# Single substitutions in an antibody Fv designed against a DUF2442 domain-containing protein

Target, a DUF2442 domain-containing protein from unclassified Candidatus Hydrogenedentes (possibly one domain of it): MIRIVEAKAHDDYTVSLVFEDGVQGVVDLSHLKDKGLFHAWSDKTFFLSLQLGGDGALRWGEDIEICPDALYLRVTGKTPEDLFSIPIPETTHA

Starting Fv: VH: EVQLLESGGGLVQPGGSLRLSCAASGFYLFLGKTMWVRQAPGKGLEWVSGIKGSGRPPVYADSVKGRFTISRDNSKNTLYLQMNSLRAEDTAVYYCAYADPYSIDIDLLGIWGQGTMVTVSS VL: DIQMTQSPSTLSASVGDRVTITCRASQSVRSNLAWYQQKPGKAPKLLIYKAKYLDSGVPSRFSGSGSGTEFTLTISSLQPDDFATYYCQQDRYGSTFGQGTKVEIK

Predicted complex (target, then binder):
């Protein structure tokens, strides 16, 4: 699993990301805000309270987390085959 | 277009072995949780084994520990269940299932295959 | 393994009835609880995840509640399509299904 090292949520439901390999990007999560457990993001203060977990995943409160691999694919436009063909930086505690 | 397809079921003698496969199409198994669930004829659902995500160790029900091995080949987008030392009580339909409540892709929650029948009988 | 106990095991009800099924965990699973519907000869269908959120396409007459050790699935007005067997599943410590609740026509 590739690790996120910096993340910041914005008022427009986008998140700025920096990955451990130096890849950077912005992901738009606004399509999720009315769906299932992501409905909690209707409270924008809650969405802005985004934190990085110790595992390098994004977290909101106790109930919401997003996989770094899914975000990396979204930011880079790569396929899973690209991930499995490219050595992923090893982290001891990600 | 989203599909899980199990294969590899059949009739096997007690003490025998069988390998089940579950191929995913339309989505990627490694992004979520995967599991095998079985159901003996006329009985309820029994969780067998699962993999929560990349880099996480497999987990097993007590009833299959030491006999069954779950694995996932991400490059083939396929989940496997190696079943050894089979017993009559392992007779069941085996389902492959996927769940990702945190998917950023729409509607990839709760995906199940059609099941494959395993019969352990003399 | 964690034990998951559903009650009742069988429930007789009429169309239009409010149906409540409970699920109790032998230790806290927080909100890591799902509900499934299964009809004979078919694979299970996910209804509720994380104790209370409906899967896509699940009718709003279904609702889930609870956390920790006690959970409830409610069908506010039973429809003919709802006669089925329902299972809870904890997903915090390995995984465990409840024994099932069969909802039958009265």

Residues are numbered sequentially along each chain, and binder residues carry the prefix VH or VL. All structures and binding outcomes described here came from computation rather than measurement.

The site was a largely helical surface of the target, bordered by a strand. At its centre, VH I104 of CDR-H3 sat among target L32, I66, A70 and R74 and made backbone hydrogen bonds to target H31 and R74. VH D105 formed a salt bridge with the same arginine. VH Y102 lay against target L37, I64 and E65 and hydrogen-bonded to the backbone of target D63.

On one flank, VH Y28, F30 and L31 of CDR-H1, together with framework residue VH N74, covered target D69, A70, P80, L83 and F84. On the other, VL Y49 and Y53 met the target loop at G36 and L37. Each variant was compared with the reference, meaning the best design up to that point, beginning with the starting Fv.

## 1. VL N32Y

Replacing VL N32 in CDR-L1 with tyrosine reduced predicted binding. Neither residue made a lasting contact with the target, but the Fv shifted, bringing VH I106 against target K35 and breaking the salt bridge between VH D105 and target R74. The larger ring may have acted indirectly, by disturbing CDR-H3. The substitution was not kept.

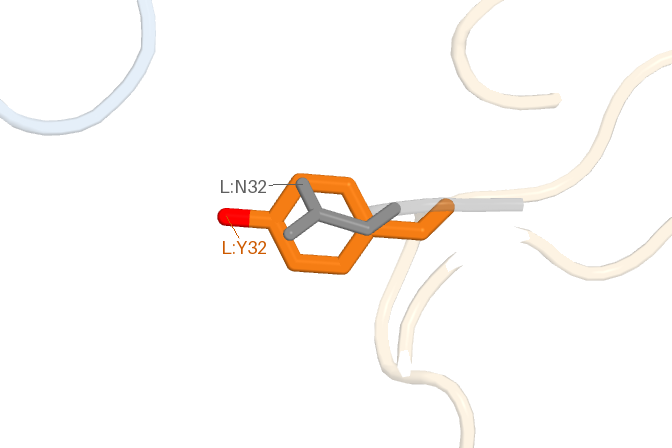
VL N32Y, with the old side chain in gray and the new in orange; target residues, blue in close-ups, are too distant to appear here. Throughout, dashed lines are the polar contacts of just the one model drawn; the description keeps to bonds found in a majority of the models.

## 2. VH L109K

With VH L109K, in CDR-H3, predicted binding was essentially unchanged. Neither leucine nor lysine engaged the target steadily. Elsewhere, VH S54 reached target M1, and VH R56 paired with target D55 while approaching the like charge of target R59. These favorable and unfavorable changes may have cancelled out. The starting Fv remained the reference.

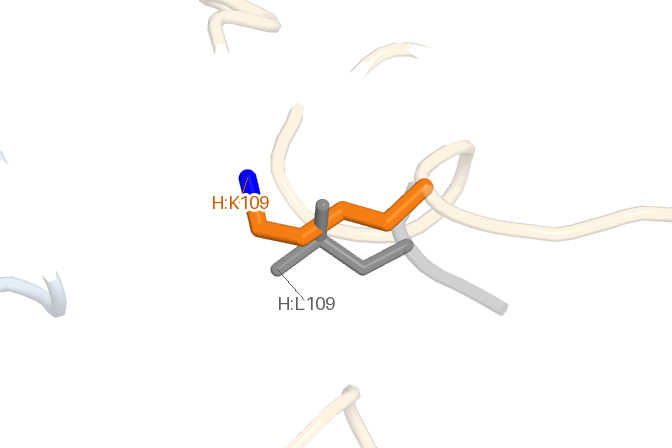
VH L109K, with no target residue near enough to be drawn.

## 3. VH L31H

The VH L31H variant ranked worse and was dropped. In CDR-H1, the leucine had rested on target D69 and A70 at the start of a helix. With histidine, the Fv could not be placed reliably, so the new contacts were unknown. A polar ring was plausibly a poorer partner than an aliphatic side chain for the methyl group of target A70.

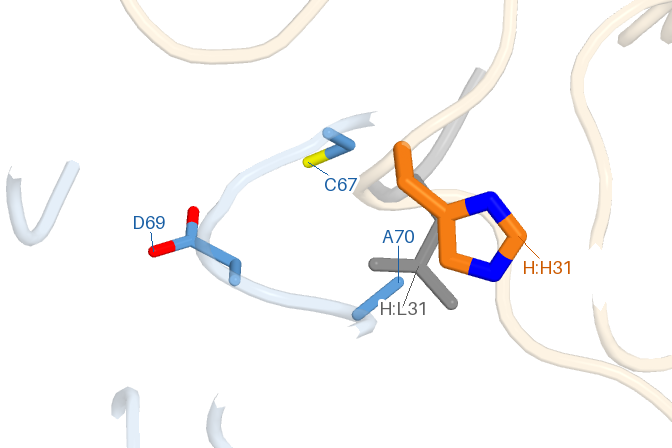
VH L31H beside target C67, D69 and A70.

## 4. VL Y49N

Predicted binding was weaker after the framework substitution VL Y49N. The tyrosine had both covered target L37 and hydrogen-bonded to its backbone, whereas the variant gave no dependable model of the complex. Asparagine can form hydrogen bonds, but it was probably too short and polar to replace the ring. Tyrosine was retained.

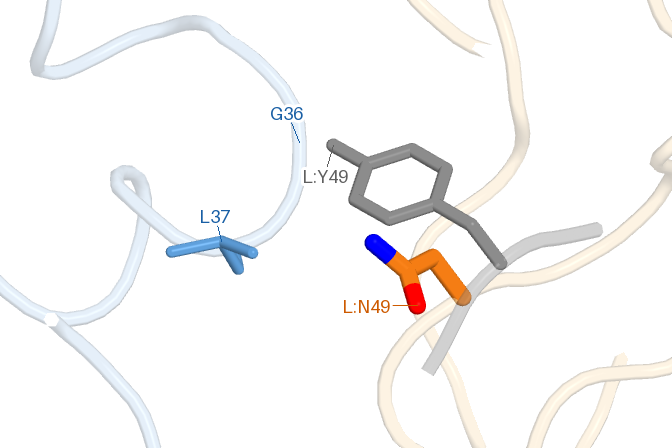
VL Y49N with target G36 and L37.

## 5. VH A99F

VH A99F, near the base of CDR-H3, improved predicted binding. Like the alanine, the phenylalanine had no persistent contact with the target, but VH L109 now rested against target K35. The benefit therefore appeared indirect: the ring may have filled space within the Fv and supported the loop in a shape suited to the site. This variant became the reference.

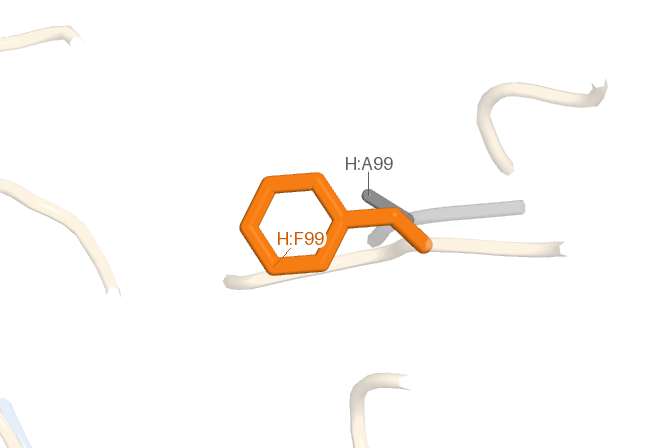
VH A99F, with no target residue within drawing distance.

## 6. VH L108P

Added to the new reference, VH L108P ranked about the same. This CDR-H3 position had no steady target partner before or after, but its neighbors rearranged around target K35. VH D107 gained a salt bridge to that lysine, while a backbone hydrogen bond from VH I106 and the packing from VH L109 disappeared. The exchange seemed roughly even, and the proline was not carried forward.

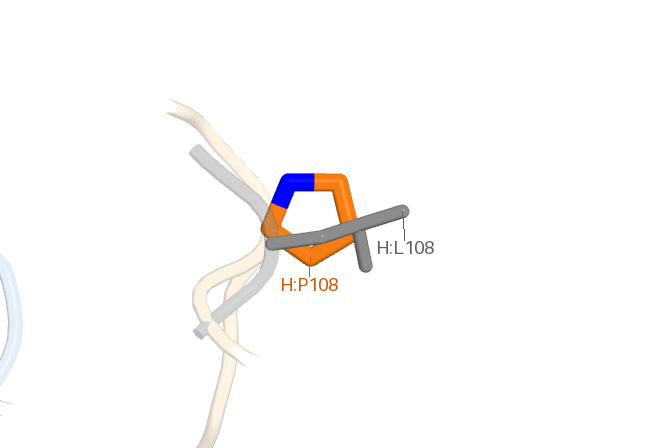
VH L108P, with no target residue close enough to show.

## 7. VH F30T

Threonine in place of VH F30 weakened predicted binding. In the reference, this CDR-H1 phenylalanine spanned target D69, L73, P80, L83 and F84, of which threonine reached only F84. Three other contacts were lost: VH Y28 with target L73, VH N74 with target F84, and VH L109 with target K35.

New salt bridges, from VH R56 to target D55 and from VH D107 to target K35, evidently did not compensate. This broad, mostly nonpolar patch appeared to need a large hydrophobic side chain, and phenylalanine stayed.

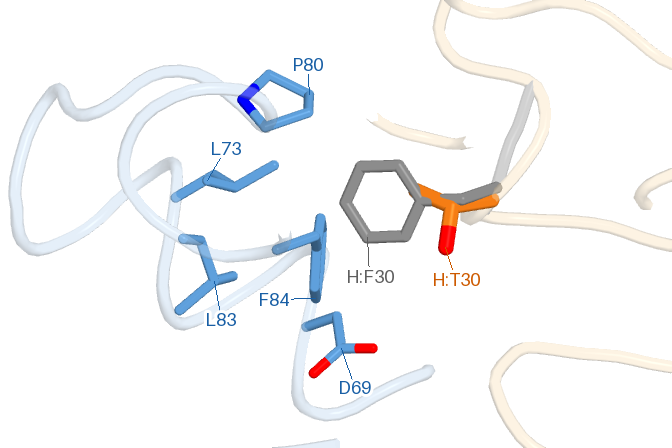
VH F30T among target D69, L73, P80, L83 and F84.

## 8. VH I104Y

The VH I104Y variant ranked far worse and was discarded. The isoleucine had occupied a pocket lined by target L32, I66, A70, L71 and R74, with backbone hydrogen bonds to target H31 and R74. No trustworthy arrangement of the complex emerged with tyrosine. Its long, rigid ring and polar hydroxyl probably did not fit a pocket that had accommodated a compact aliphatic group.

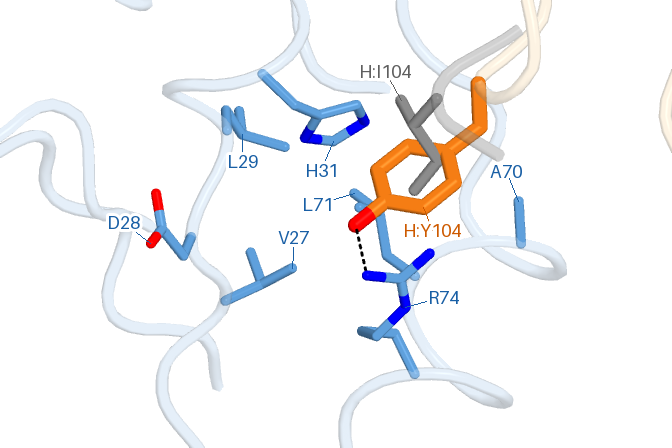
VH I104Y with target V27, D28, L29, H31, A70, L71 and R74.

## 9. VH P101M

Predicted binding was greatly reduced by VH P101M in CDR-H3. The proline had only grazed target L37 and F38, and the methionine only grazed target E65, but the Fv moved on the target. VH Y102 lost its contact with target L37 and its hydrogen bond to the target D63 backbone, and VH Y28 left target L73.

In the shifted position, VH S54 met target M1, and VH R56 formed salt bridges with target D55 and E65. Because proline restricts the backbone, its likely value lay in positioning the adjacent VH Y102. The reference was kept.

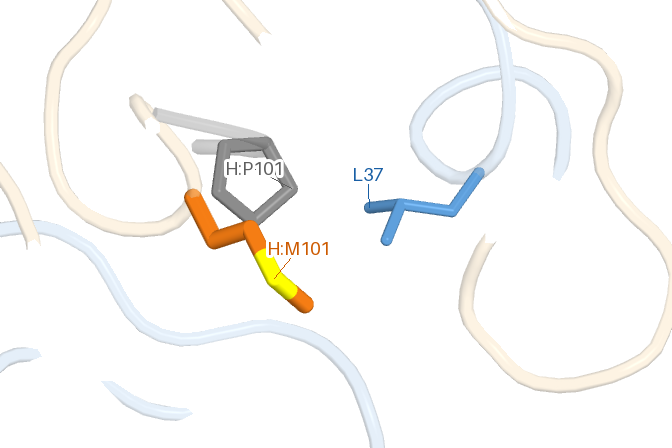
VH P101M next to target L37.

## 10. VH Y28P

Substituting proline for VH Y28 gave a variant that ranked worse. The tyrosine had lain across target L73 and P80, while proline kept only the latter. The Fv shifted, and VH I106 came against target K35, but VH F30 lost target L73. Target R74 also lost both its hydrogen bond to the VH I104 backbone and its salt bridge with VH D105. Removing the ring, or constraining CDR-H1, may thus have unsettled the centre of the interface. The variant was set aside.

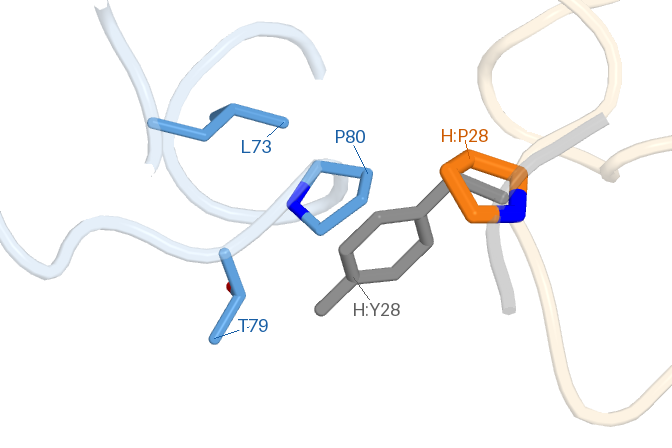
VH Y28P with target L73, T79 and P80.

## 11. VL Y49F

VL Y49F reduced predicted binding and was not adopted. Phenylalanine still lay against target L37 but, lacking the hydroxyl, could not hydrogen-bond to its backbone. No other contact changed, which suggested that the hydroxyl contributed something beyond the packing of the ring in this reference.

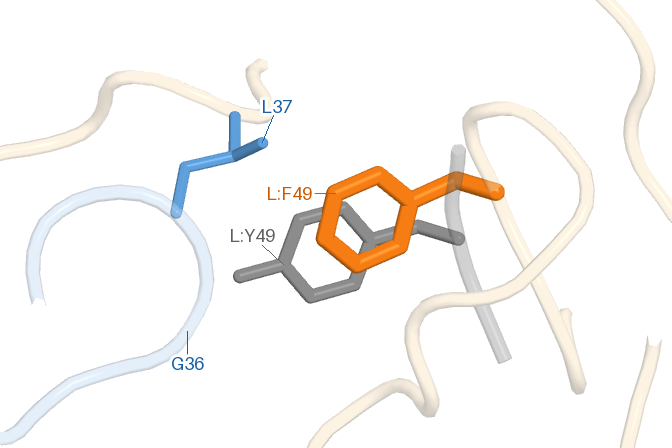
VL Y49F beside target G36 and L37.

## 12. VL Y53K

With VL Y53K, in CDR-L2, predicted binding was much weaker. The tyrosine had covered target G36 and L37, and the lysine variant could not be positioned with confidence. Glycine leaves the backbone exposed for a flat ring to lie on, and a flexible, charged side chain was probably a poor substitute. Repulsion from nearby target K35 was also possible. The reference stood.

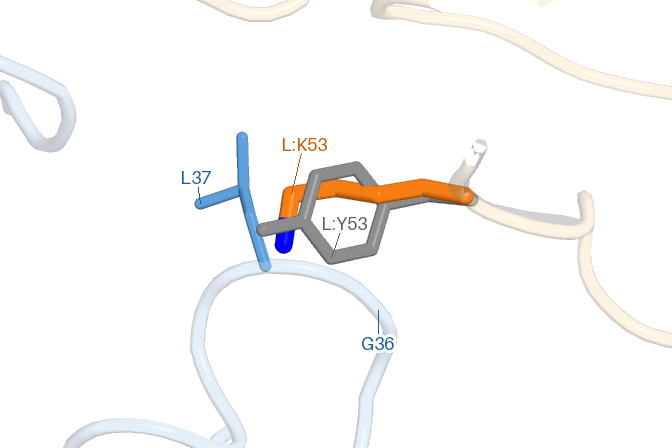
VL Y53K with target G36 and L37, the variant superimposed on the pose of the reference.

## 13. VH I104A

Truncating VH I104 to alanine sharply reduced predicted binding. The variant yielded no reliable complex, but a methyl group would be expected to leave much of the space among target L32, I66, A70, L71 and R74 empty. Alanine retains the backbone groups that had bonded to target H31 and R74, so these alone seemed insufficient. Together with VH I104Y, this pointed to a pocket selective for size and shape, and isoleucine was retained.

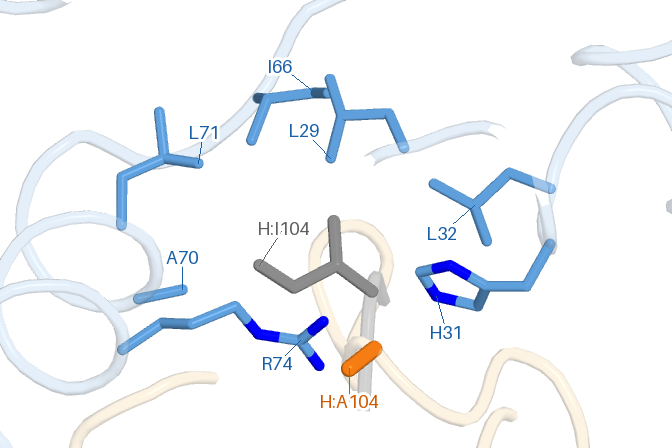
VH I104A overlaid on the pose of the reference, with target L29, H31, L32, I66, A70, L71 and R74.

## 14. VH S103W

VH S103W ranked far worse than the reference. The serine, between VH Y102 and I104, had made only glancing contact with target L32, K35 and F38. Tryptophan merely brushed target A70, and the Fv was displaced. VH Y102 lost target I64, VH I104 lost its backbone hydrogen bond to target H31, and VH Y28 lost target L73.

VH S54 reached target M1 and VL R30 paired with target E62, but VH R56 came near the like-charged target R59. There was probably too little room for an indole ring in this part of the loop, and the substitution was rejected.

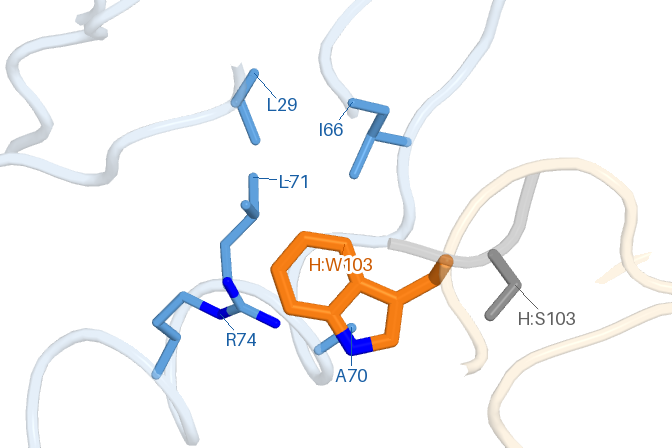
VH S103W with target L29, I66, A70, L71 and R74.

## 15. VH L109K

VH L109K, this time in the presence of VH F99, gave stronger predicted binding. The leucine had leaned on target K35, whereas the lysine had no stable target contact. Instead, VH D107 formed a salt bridge with target K35, and VH S54 met target M1. Two hydrogen bonds were lost, from the VH I106 backbone to target K35 and from VL Y49 to the target L37 backbone.

Removing the leucine may have freed target K35 for an acidic partner. However, both new contacts had also appeared in variants that did not rank better, so they were at most a partial explanation. Since the same substitution had been neutral in variant 2, its benefit appeared to depend on VH A99F. The design carrying both became the reference.

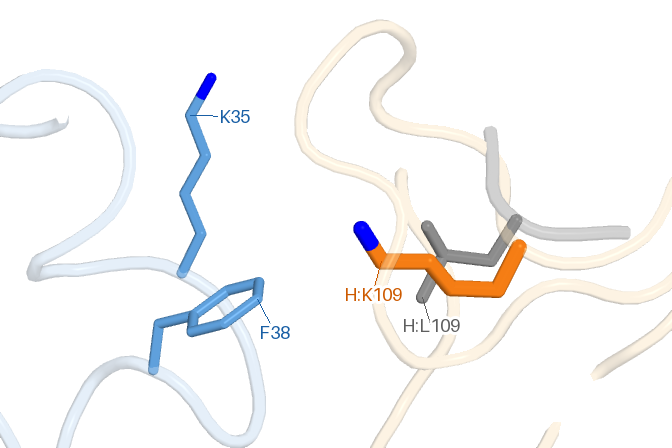
VH L109K near target K35 and F38.

## 16. VH P101V

Valine at VH P101 made predicted binding much weaker. Both residues only skimmed target L37, so the contacts did not explain the result. Methionine and valine had now both fared badly here despite their different shapes, consistent with a need for the backbone constraint of proline. The proline stayed.

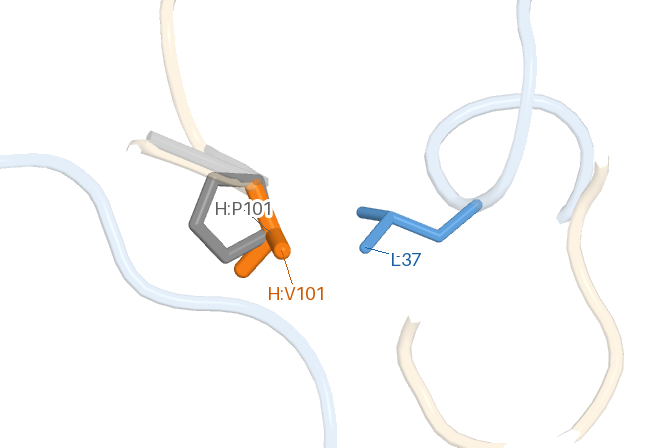
VH P101V alongside target L37.

## 17. VL Y49M

The VL Y49M variant ranked far worse and was not kept. Tyrosine had still rested on target L37, but methionine made no lasting target contact, and VH S54 parted from target M1. Because this reference already lacked the VL Y49 hydrogen bond, the result suggested that the aromatic ring mattered in itself. Asparagine, phenylalanine and methionine had each fallen short of tyrosine.

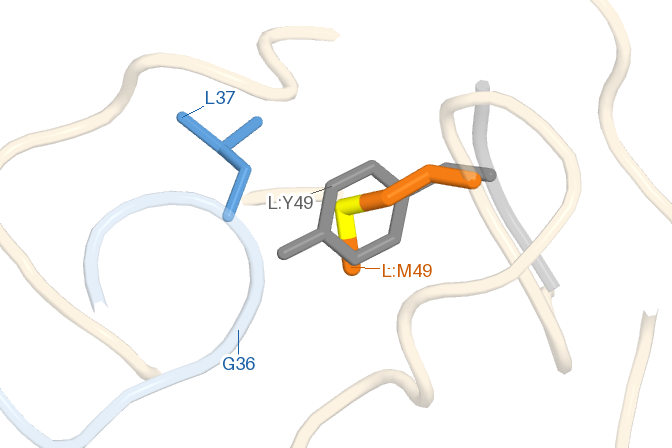
VL Y49M with target G36 and L37.

## 18. VH K109R

Predicted binding was greatly reduced by VH K109R. Neither residue held a steady contact with the target, yet VH I104 lost its packing against target A70 and its backbone hydrogen bond to target R74, and VH F30 lost target L73. Positive charge alone therefore did not account for the benefit of lysine. The bulkier guanidinium group may have altered the conformation of CDR-H3. Lysine was retained.

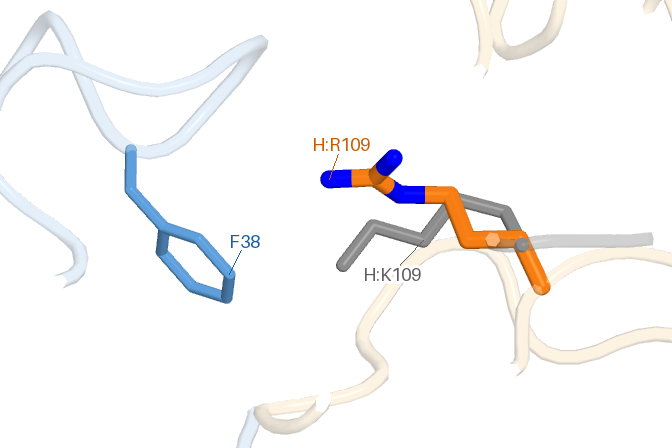
VH K109R near target F38.

## The final design

The best design was variant 15, which carried VH A99F and VH L109K with an unaltered VL. It ranked far better than the starting Fv, and its interface was predicted with confidence. Neither new side chain contacted the target steadily, so both probably acted through the surrounding loop.

Final Fv: VH: EVQLLESGGGLVQPGGSLRLSCAASGFYLFLGKTMWVRQAPGKGLEWVSGIKGSGRPPVYADSVKGRFTISRDNSKNTLYLQMNSLRAEDTAVYYCAYFDPYSIDIDLKGIWGQGTMVTVSS VL: DIQMTQSPSTLSASVGDRVTITCRASQSVRSNLAWYQQKPGKAPKLLIYKAKYLDSGVPSRFSGSGSGTEFTLTISSLQPDDFATYYCQQDRYGSTFGQGTKVEIK

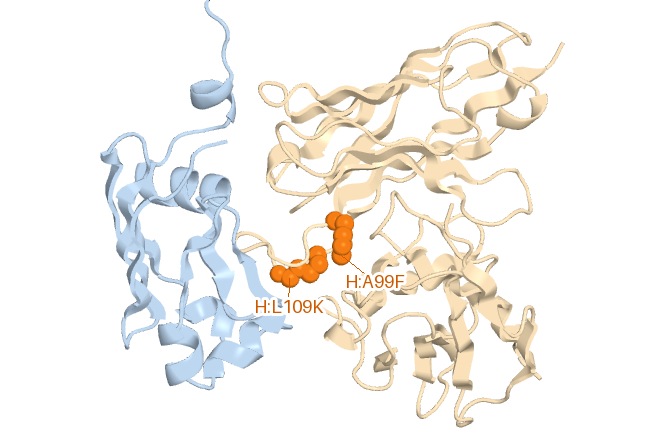
The whole final complex, with the target in pale blue, the binder in pale orange and the side chains that differ from the start as orange spheres.

## What the predictions favored at this site

At the centre, the predictions favored a medium-sized, branched aliphatic residue, VH I104, in the pocket around target L32, I66 and A70. It was best preceded by a rigid VH P101, an aromatic VH Y102 and a small VH S103. Acidic VH D105 and D107 paired with target R74 and K35. The roles of VH Y102 and these aspartates rested on modelled contacts alone, as none was substituted.

The flanks favored aromatic and nonpolar side chains. VH Y28 and F30 covered the patch around target L73, P80 and F84, VH L31 lay on target A70, and VL Y49 and Y53 enclosed the target loop at G36 and L37. Behind the interface, phenylalanine at VH 99 combined with lysine, but not arginine, at VH 109 gave the strongest predicted binding.

The predictions disfavored overfilling or underfilling the central pocket, adding bulk at VH 103, replacing VH P101, and trading the flanking rings or leucine for smaller, more flexible or more polar residues. Even removing the VL Y49 hydroxyl was unfavorable. New peripheral salt bridges did not rescue variants that had lost hydrophobic packing at the centre or on the CDR-H1 flank.